# Side-chain swaps in a minibinder against a Clostridium pRiA4b ORF-3 family protein

The target was a plasmid pRiA4b ORF-3 family protein from Clostridium, possibly a single domain of it.

Target sequence: MLNKKRNLELWNIPYRRELGEWKIDFEEEFKIPFIDIFEKGVLSDTLIRNINKFISGIYTFKISLGRNNWAKIKLSSQHSLEDLHNSIQEAFDFDNDHMYAFFMDGKAWSNNKFTCSYDEEGPYVDEVKIGELNIYEKQDFLYIFDYGDDWRFNVKMFKIEEEDKITLLKPQIIEIKGKVDQYPDFDDEW

Starting binder: SEAEREMEETLAVLEEAMGERVASKMRELLRILSPEKRQEALRAIRKWVEDPDFRRFIAALVGV

Backbone model:
Amino acid sequence: MLNKKRNLELWNIPYRRELGEWKIDFEEEFKIPFIDIFEKGVLSDTLIRNINKFISGIYTFKISLGRNNWAKIKLSSQHSLEDLHNSIQEAFDFDNDHMYAFFMDGKAWSNNKFTCSYDEEGPYVDEVKIGELNIYEKQDFLYIFDYGDDWRFNVKMFKIEEEDKITLLKPQIIEIKGKVDQYPDFDDEW
Amino acid sequence: SEAEREMEETLAVLEEAMGERVASKMRELLRILSPEKRQEALRAIRKWVEDPDFRRFIAALVGV
Repeated sequence: MLNKKRNLELWNIPYRRELGEWKIDFEEEFKIPFIDIFEKGVLSDTLIRNINKFISGIYTFKISLGRNNWAKIKLSSQHSLEDLHNSIQEAFDFDNDHMYAFFMDGKAWSNNKFTCSYDEEGPYVDEVKIGELNIYEKQDFLYIFDYGDDWRFNVKMFKIEEEDKITLLKPQIIEIKGKVDQYPDFDDEW
Repeated sequence: SEAEREMEETLAVLEEAMGERVASKMRELLRILSPEKRQEALRAIRKWVEDPDFRRFIAALVGV
């Protein structure tokens, strides 16, 4: 569903129409070898078919604030990016009290984004399933929580285990390292 | 052969960046190309593999 709506935009995904002028030669440059190798229409048809694939399975993410503050979280392909957000908040013991967004190219505030459902502009995190995202193992993307305090988490696609029958019904936090305070209290002791 | 060695070296770079599944699917796609077109694809991979926009394009191309 999301992928179908974004078919033309995926073809231009390296920050397409809004940054096309600055990225046009770059995007066109790296695409040219692949456009030229296929018969007319074959590349477009291939991309459309592939972005519409749903990859069923278990997705293990590693979410990091730094070398010593991270969590590993399992979600199924049927969970959403909203479920990932909620799991990150739980793993880091945050209050889940601000807006947030995911940037799938790892670039803060890029157009390749999914935003919380109450943001002015989507696409929205609760409208996309993990299995629809066309994410690959080793992919790094960015989760920004609280647009004022600007908490930036790196999210790495750590492992994808394809399975037709989903056995994981709820997100599972499988490992946590370190501790961080969302709201540090610097004067409490006095 | 030299050509095969260059292809496998490039696929190893791709595997390091994007994982075994992407590299394996790319190998299948490259196998059906003419030698000339294969070399064009390999050059693009070596040049652009670190670019997130290129990686997103490759993921969609091979279907991950």

All structures and effects on binding were computed, not measured.

## Trial 1

The pair p.Asp53Glu/p.Ile58Leu, in binder helix 4, was predicted to weaken binding relative to the starting design, the initial template. Glu53 kept the contact with target Phe30 and the salt bridge to Lys107, while avoiding the like-charged Asp105. Leu58 still lay against target Phe34. Elsewhere, contacts came and went, with binder Lys47 and Trp48 leaving target Glu29, so neither swap could be singled out.

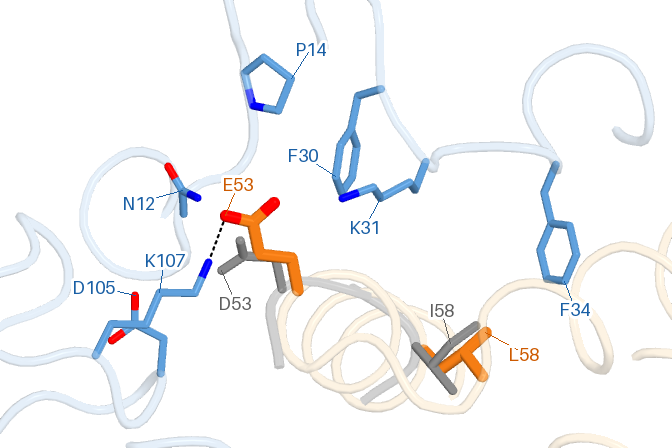
Swaps p.Asp53Glu/p.Ile58Leu near target Phe30, Phe34, Asp105 and Lys107, with old side chains gray, new ones orange and target residues blue. Dashes in these pictures mark polar contacts in a single prediction; the text counts only contacts that most of the models share.

## Trial 2

Predicted binding weakened sharply with p.Gly19Asp/p.Glu40Trp. Binder Gly19, in a loop, had grazed target Glu137 and Lys138, and Glu40, in helix 3, had grazed Pro33. The variant could not be placed reliably. Lost loop flexibility or the bulk of tryptophan might have been responsible.

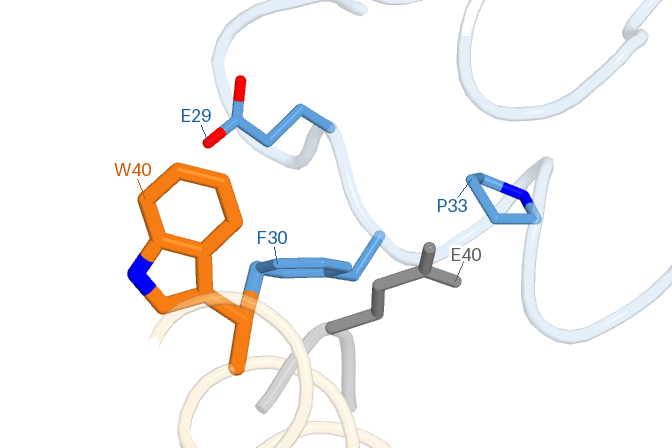
Swap p.Glu40Trp near target Glu29, Phe30 and Pro33.

## Trial 3

Combining p.Asp53Pro/p.Leu61Ala was predicted to weaken binding greatly, and no dependable binding mode emerged. Binder Leu61 had rested on target Phe34 and Phe38, with a backbone hydrogen bond to Asn50. Alanine offers much less hydrophobic surface, and proline cannot replace the Asp53 salt bridge to target Lys107. Either loss could have mattered.

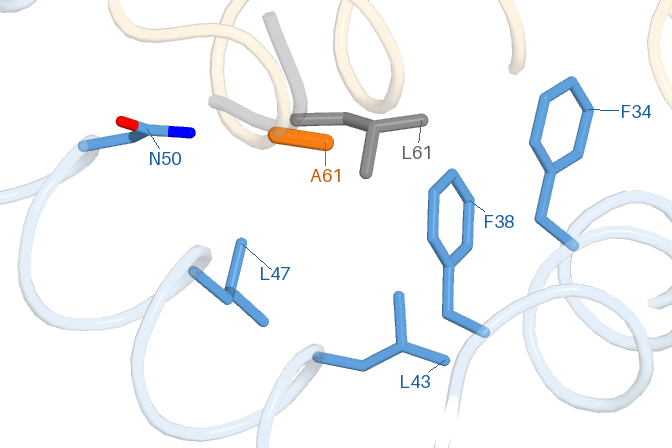
Swap p.Leu61Ala near target Phe34, Phe38, Leu47 and Asn50.

## Trial 4

A large predicted weakening followed p.Gly19His/p.Arg56Met, leaving the binder's position uncertain. Arg56, in helix 4, had only brushed target Leu10, Ile13, Met104 and Asn112. This second replacement of binder Gly19 hinted that the loop needed glycine, although neither trial changed it alone.

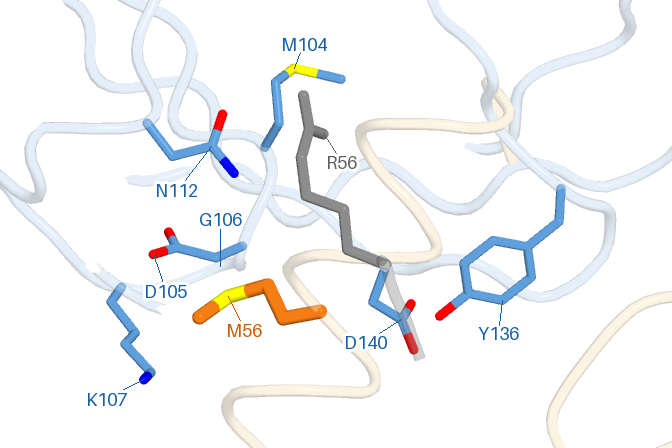
Swap p.Arg56Met, laid onto the template's pose, near target Met104, Asp105 and Asn112.

## Trial 5

The single swap p.Arg55His was predicted to weaken binding. Both side chains met target Tyr136 from helix 4, but histidine is shorter and mostly neutral, and may suit an aromatic face less well than a flexible cation does. Amid gains elsewhere, binder Ala41 left target Phe34 and binder Pro52 left Asp105.

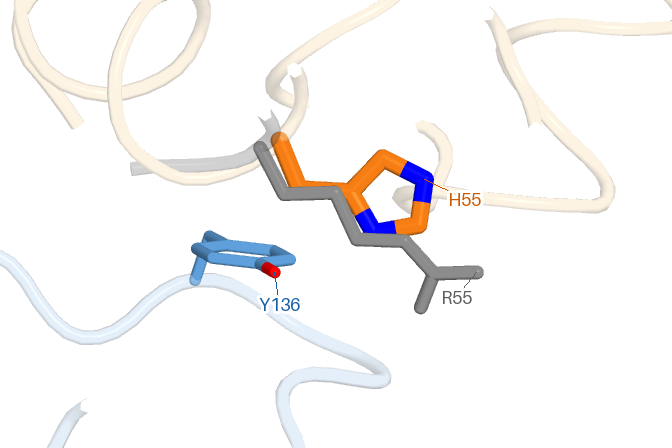
Swap p.Arg55His beside target Tyr136.

## Trial 6

Modelled binding became much weaker with p.Glu16Gln. Binder Glu16, in helix 1, had formed a backbone hydrogen bond with target Lys138, whereas the variant found no credible placement. Glutamine retains that backbone, so the negative charge may have mattered, but the contacts did not explain so large an effect.

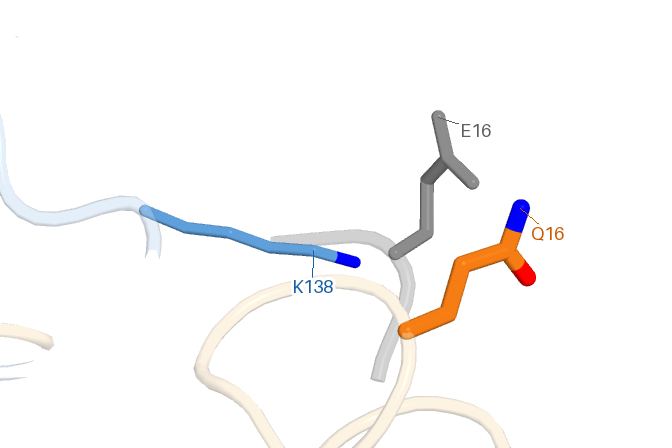
Swap p.Glu16Gln beside target Lys138.

## Trial 7

Introducing p.Lys47Leu was predicted to weaken binding severely. Binder Lys47, in helix 3, had formed a salt bridge with target Glu29, which leucine cannot do. A hydrophobic group may have been ill suited to this acidic neighbor, though the complex was too uncertain to show new contacts.

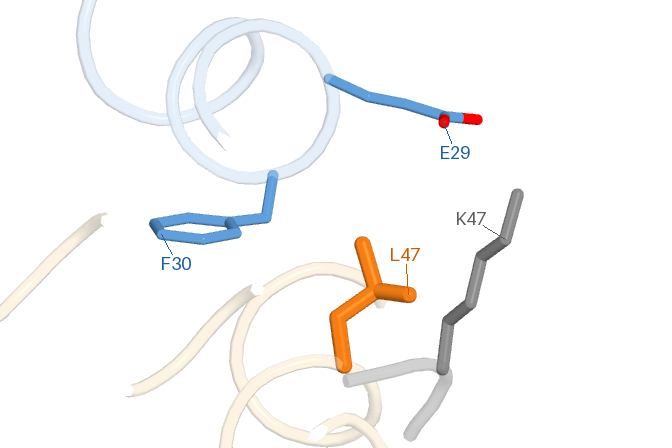
Swap p.Lys47Leu, laid onto the template's pose, near target Glu29 and Phe30.

## Trial 8

With p.Met18Lys/p.Leu33Phe, predicted binding weakened steeply and no trustworthy pose remained. Binder Met18, in helix 1, had packed against target Tyr136, and the loop residue Leu33 against Ile37. The swaps put a charge into one nonpolar contact and a rigid ring into the other, and their effects could not be separated.

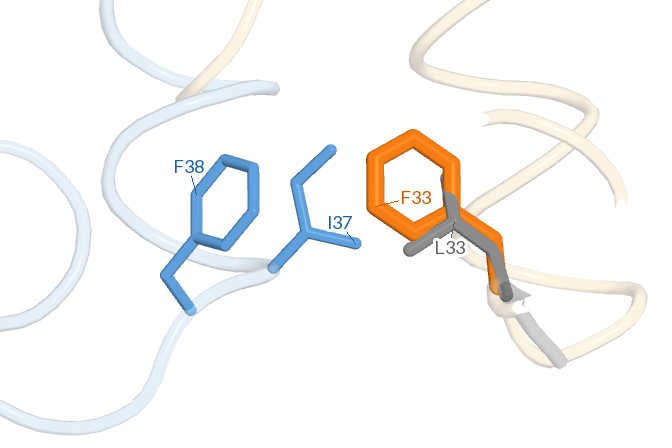
Swap p.Leu33Phe, laid onto the template's pose, near target Ile37 and Phe38.

## Trial 9

The loop swap p.Asp51Tyr was predicted to weaken binding substantially. Binder Asp51 had just reached target Phe26, yet tyrosine made no lasting contact, and neighboring binder Pro52 lost target Asp105. Aspartate often stabilizes the start of a helix, so its role may have been to support helix 4.

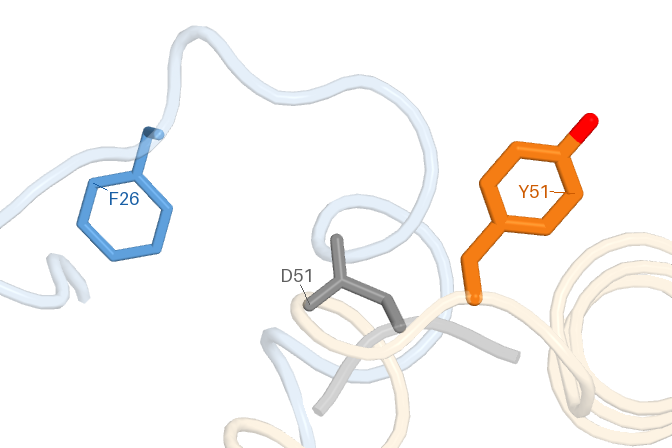
Swap p.Asp51Tyr near target Phe26.

## Trial 10

Near the binder's C-terminus, p.Gly63Tyr weakened predicted binding. Glycine had skimmed target Asn50 and Lys53, whereas tyrosine packed against both and Ile55, and added a backbone hydrogen bond to Asn50. These gains did not explain the outcome; the loop may have needed a backbone shape favored by glycine.

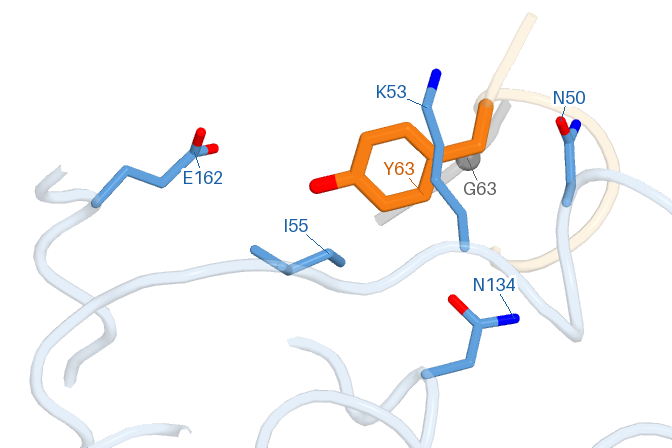
Swap p.Gly63Tyr near target Asn50, Lys53 and Ile55.

## Trial 11

In helix 3, p.Ala44Arg was predicted to strengthen binding, and the variant became the template. Alanine had contacted only target Phe34. Arginine also reached Ile37 and formed a salt bridge with Asp36, its long stem and charged tip plausibly suiting this boundary between nonpolar and acidic surface. The binder shifted, bringing its Leu33 onto target Phe38 and its Glu40 onto Ile37. Binder Trp48 traded target Glu29 and Phe30 for Trp11, and the Lys47 salt bridge disappeared.

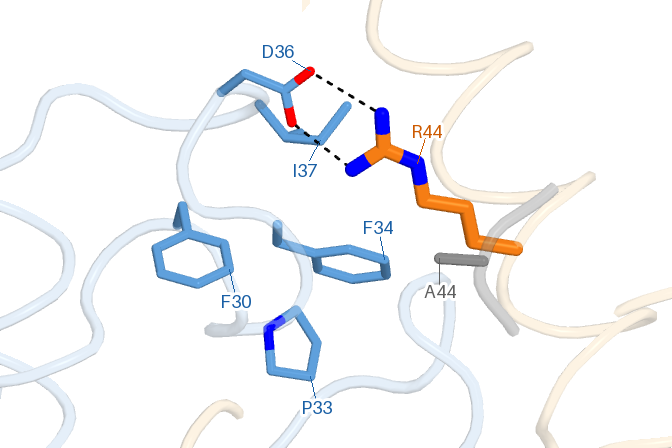
Swap p.Ala44Arg near target Phe34, Asp36 and Ile37.

## Trial 12

Against the Arg44 template, p.Glu40Asp/p.Asp53Phe was predicted to weaken binding. Binder residue 40 still touched target Ile37, but now sat near the like-charged Asp36. Binder Phe53 exchanged target Trp11 for Asn12 and Pro33, giving up both the Lys107 salt bridge and the repulsive approach to Asp105. Binder Phe57 also left target Phe34 and Leu43.

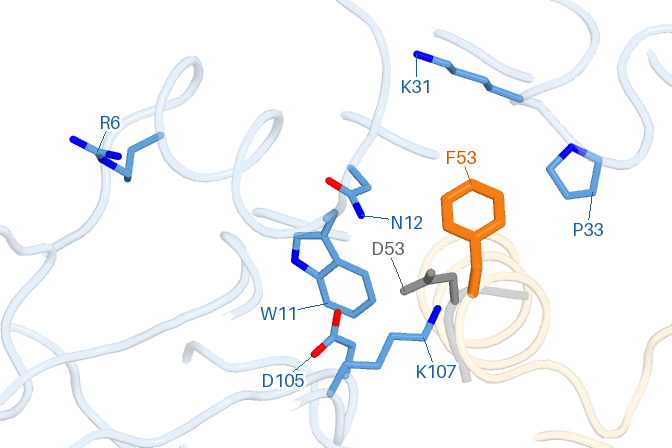
Swap p.Asp53Phe near target Trp11, Asn12, Pro33, Asp105 and Lys107.

## Trial 13

Alone, p.Glu40Asp was predicted to weaken binding greatly. Aspartate retained target Ile37, but binder Arg44 lost Ile37 and its salt bridge to Asp36, and binder Lys37 lost a hydrogen bond to the Asp36 backbone. The shorter acid may have unsettled this network. The milder result in trial 12 suggested that Phe53 had partly compensated.

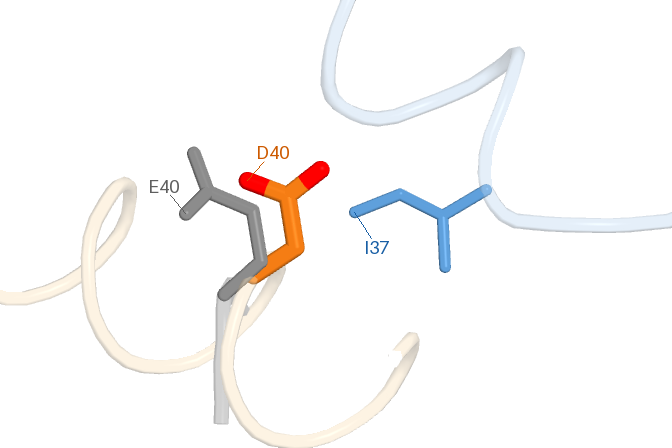
Swap p.Glu40Asp beside target Ile37.

## Trial 14

The pair p.Leu33Trp/p.Arg55Pro caused a major weakening of predicted binding, with no well-defined complex. Binder Leu33 had touched target Ile37 and Phe38, and Arg55 had touched Tyr136. Tryptophan might have crowded the first site, or proline might have distorted helix 4.

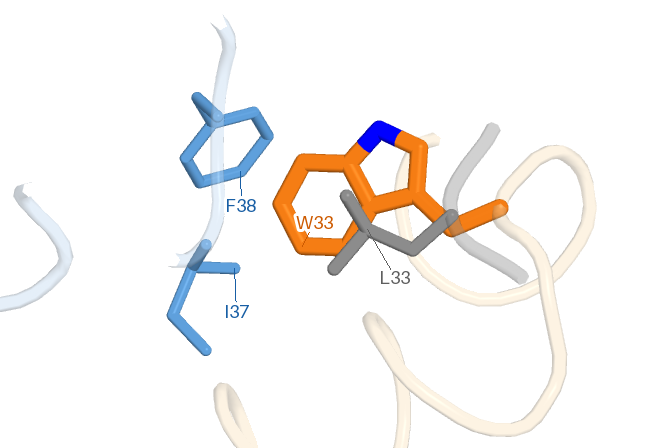
Swap p.Leu33Trp, laid onto the template's pose, near target Ile37 and Phe38.

## Trial 15

Binding was predicted to weaken with p.Phe54Tyr/p.Arg55Tyr, both in helix 4. Binder Phe54 had contacted target Trp11, Pro33 and Phe34, but Tyr54 kept only Trp11, perhaps because its hydroxyl suited the nonpolar patch poorly. Binder Tyr55 remained on target Tyr136, as histidine had in trial 5, so it too could have contributed.

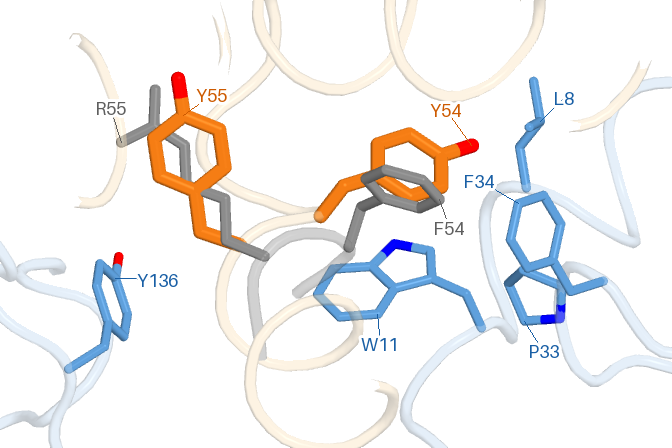
Swaps p.Phe54Tyr/p.Arg55Tyr near target Trp11, Pro33, Phe34 and Tyr136.

## Trial 16

Together, p.Leu33Lys/p.Arg44Ala were predicted to strengthen binding, and this variant became the template. Binder Lys33 kept target Ile37 but not Phe38. The restored Ala44 gave up target Asp36 and Ile37 and nestled against Pro33 and Phe34. As the binder shifted again, its Met26 reached target Phe34, its Leu29 reached Ile37, and its Glu40 moved from Ile37 to Pro33. Lysine may have suited the patch's edge by packing with its stem while leaving its charge in water.

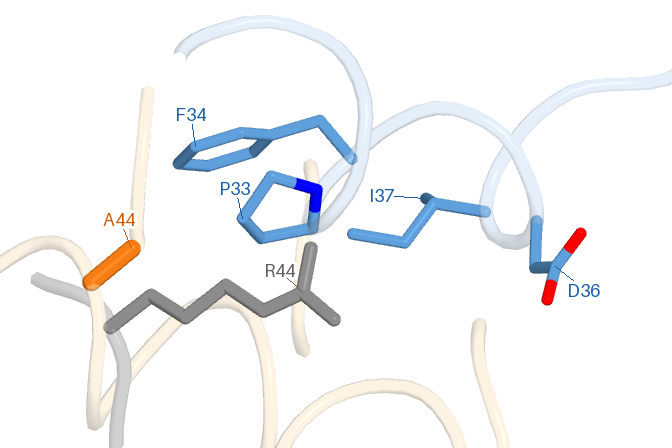
Swap p.Arg44Ala near target Pro33, Phe34, Asp36 and Ile37.

## Trial 17

On the Lys33 template, p.Glu15Leu/p.Val62Thr was predicted to weaken binding drastically, leaving no convincing pose. Binder Glu15, in helix 1, and Val62, in helix 4, had made only marginal contact with target Lys138 and Asn50, respectively. Such light contacts did not explain the loss.

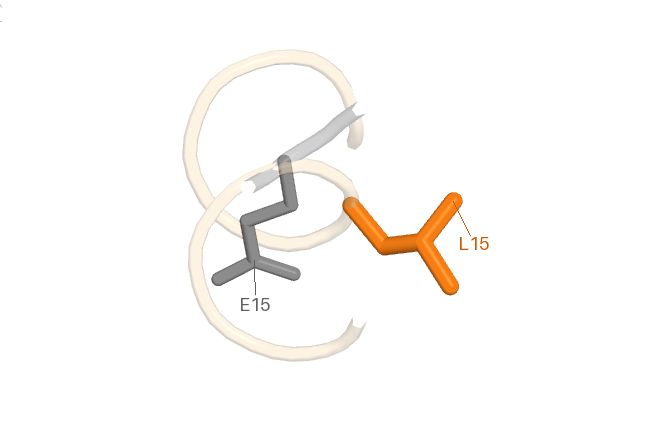
Swap p.Glu15Leu, laid onto the template's pose, with no target residue close enough to be drawn.

## Final design and target preferences

The best design came from trial 16: SEAEREMEETLAVLEEAMGERVASKMRELLRIKSPEKRQEALRAIRKWVEDPDFRRFIAALVGV

Its interface was modelled with confidence, and its predicted binding was far stronger than at the start. Because Ala44 had been restored, p.Leu33Lys alone accounted for that difference.

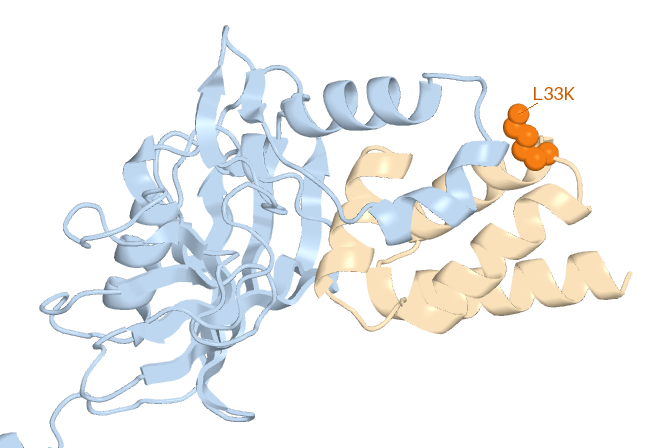
The final complex, with the target pale blue, the binder pale orange and the side chain that differs from the start as orange spheres.

The predictions favored a hydrophobic face against target Phe30, Phe34, Ile37, Phe38 and Leu47. Binder Phe54, Phe57, Ile58 and Leu61 in helix 4 supplied much of it, supported by Met26, Leu29, Trp48 and the small Ala41 and Ala44. Around it, binder Met18 and Arg55 met target Tyr136, Arg21 paired with target Glu162, and Ala60 and Leu61 made backbone hydrogen bonds with target Asn50.

At the binder's edges, the predictions favored lysine at 33 with alanine at 44, while arginine at 44 helped alongside Leu33. They also favored retaining Glu16, Glu40, Lys47, Asp51, Arg55 and Gly63, each of which was costly to replace alone in the template tested, even where its contacts were sparse. They disfavored, less certainly because these swaps came in pairs, aromatics at 33, prolines in helix 4, a smaller residue at 61, a hydroxyl at 54 and replacement of Gly19.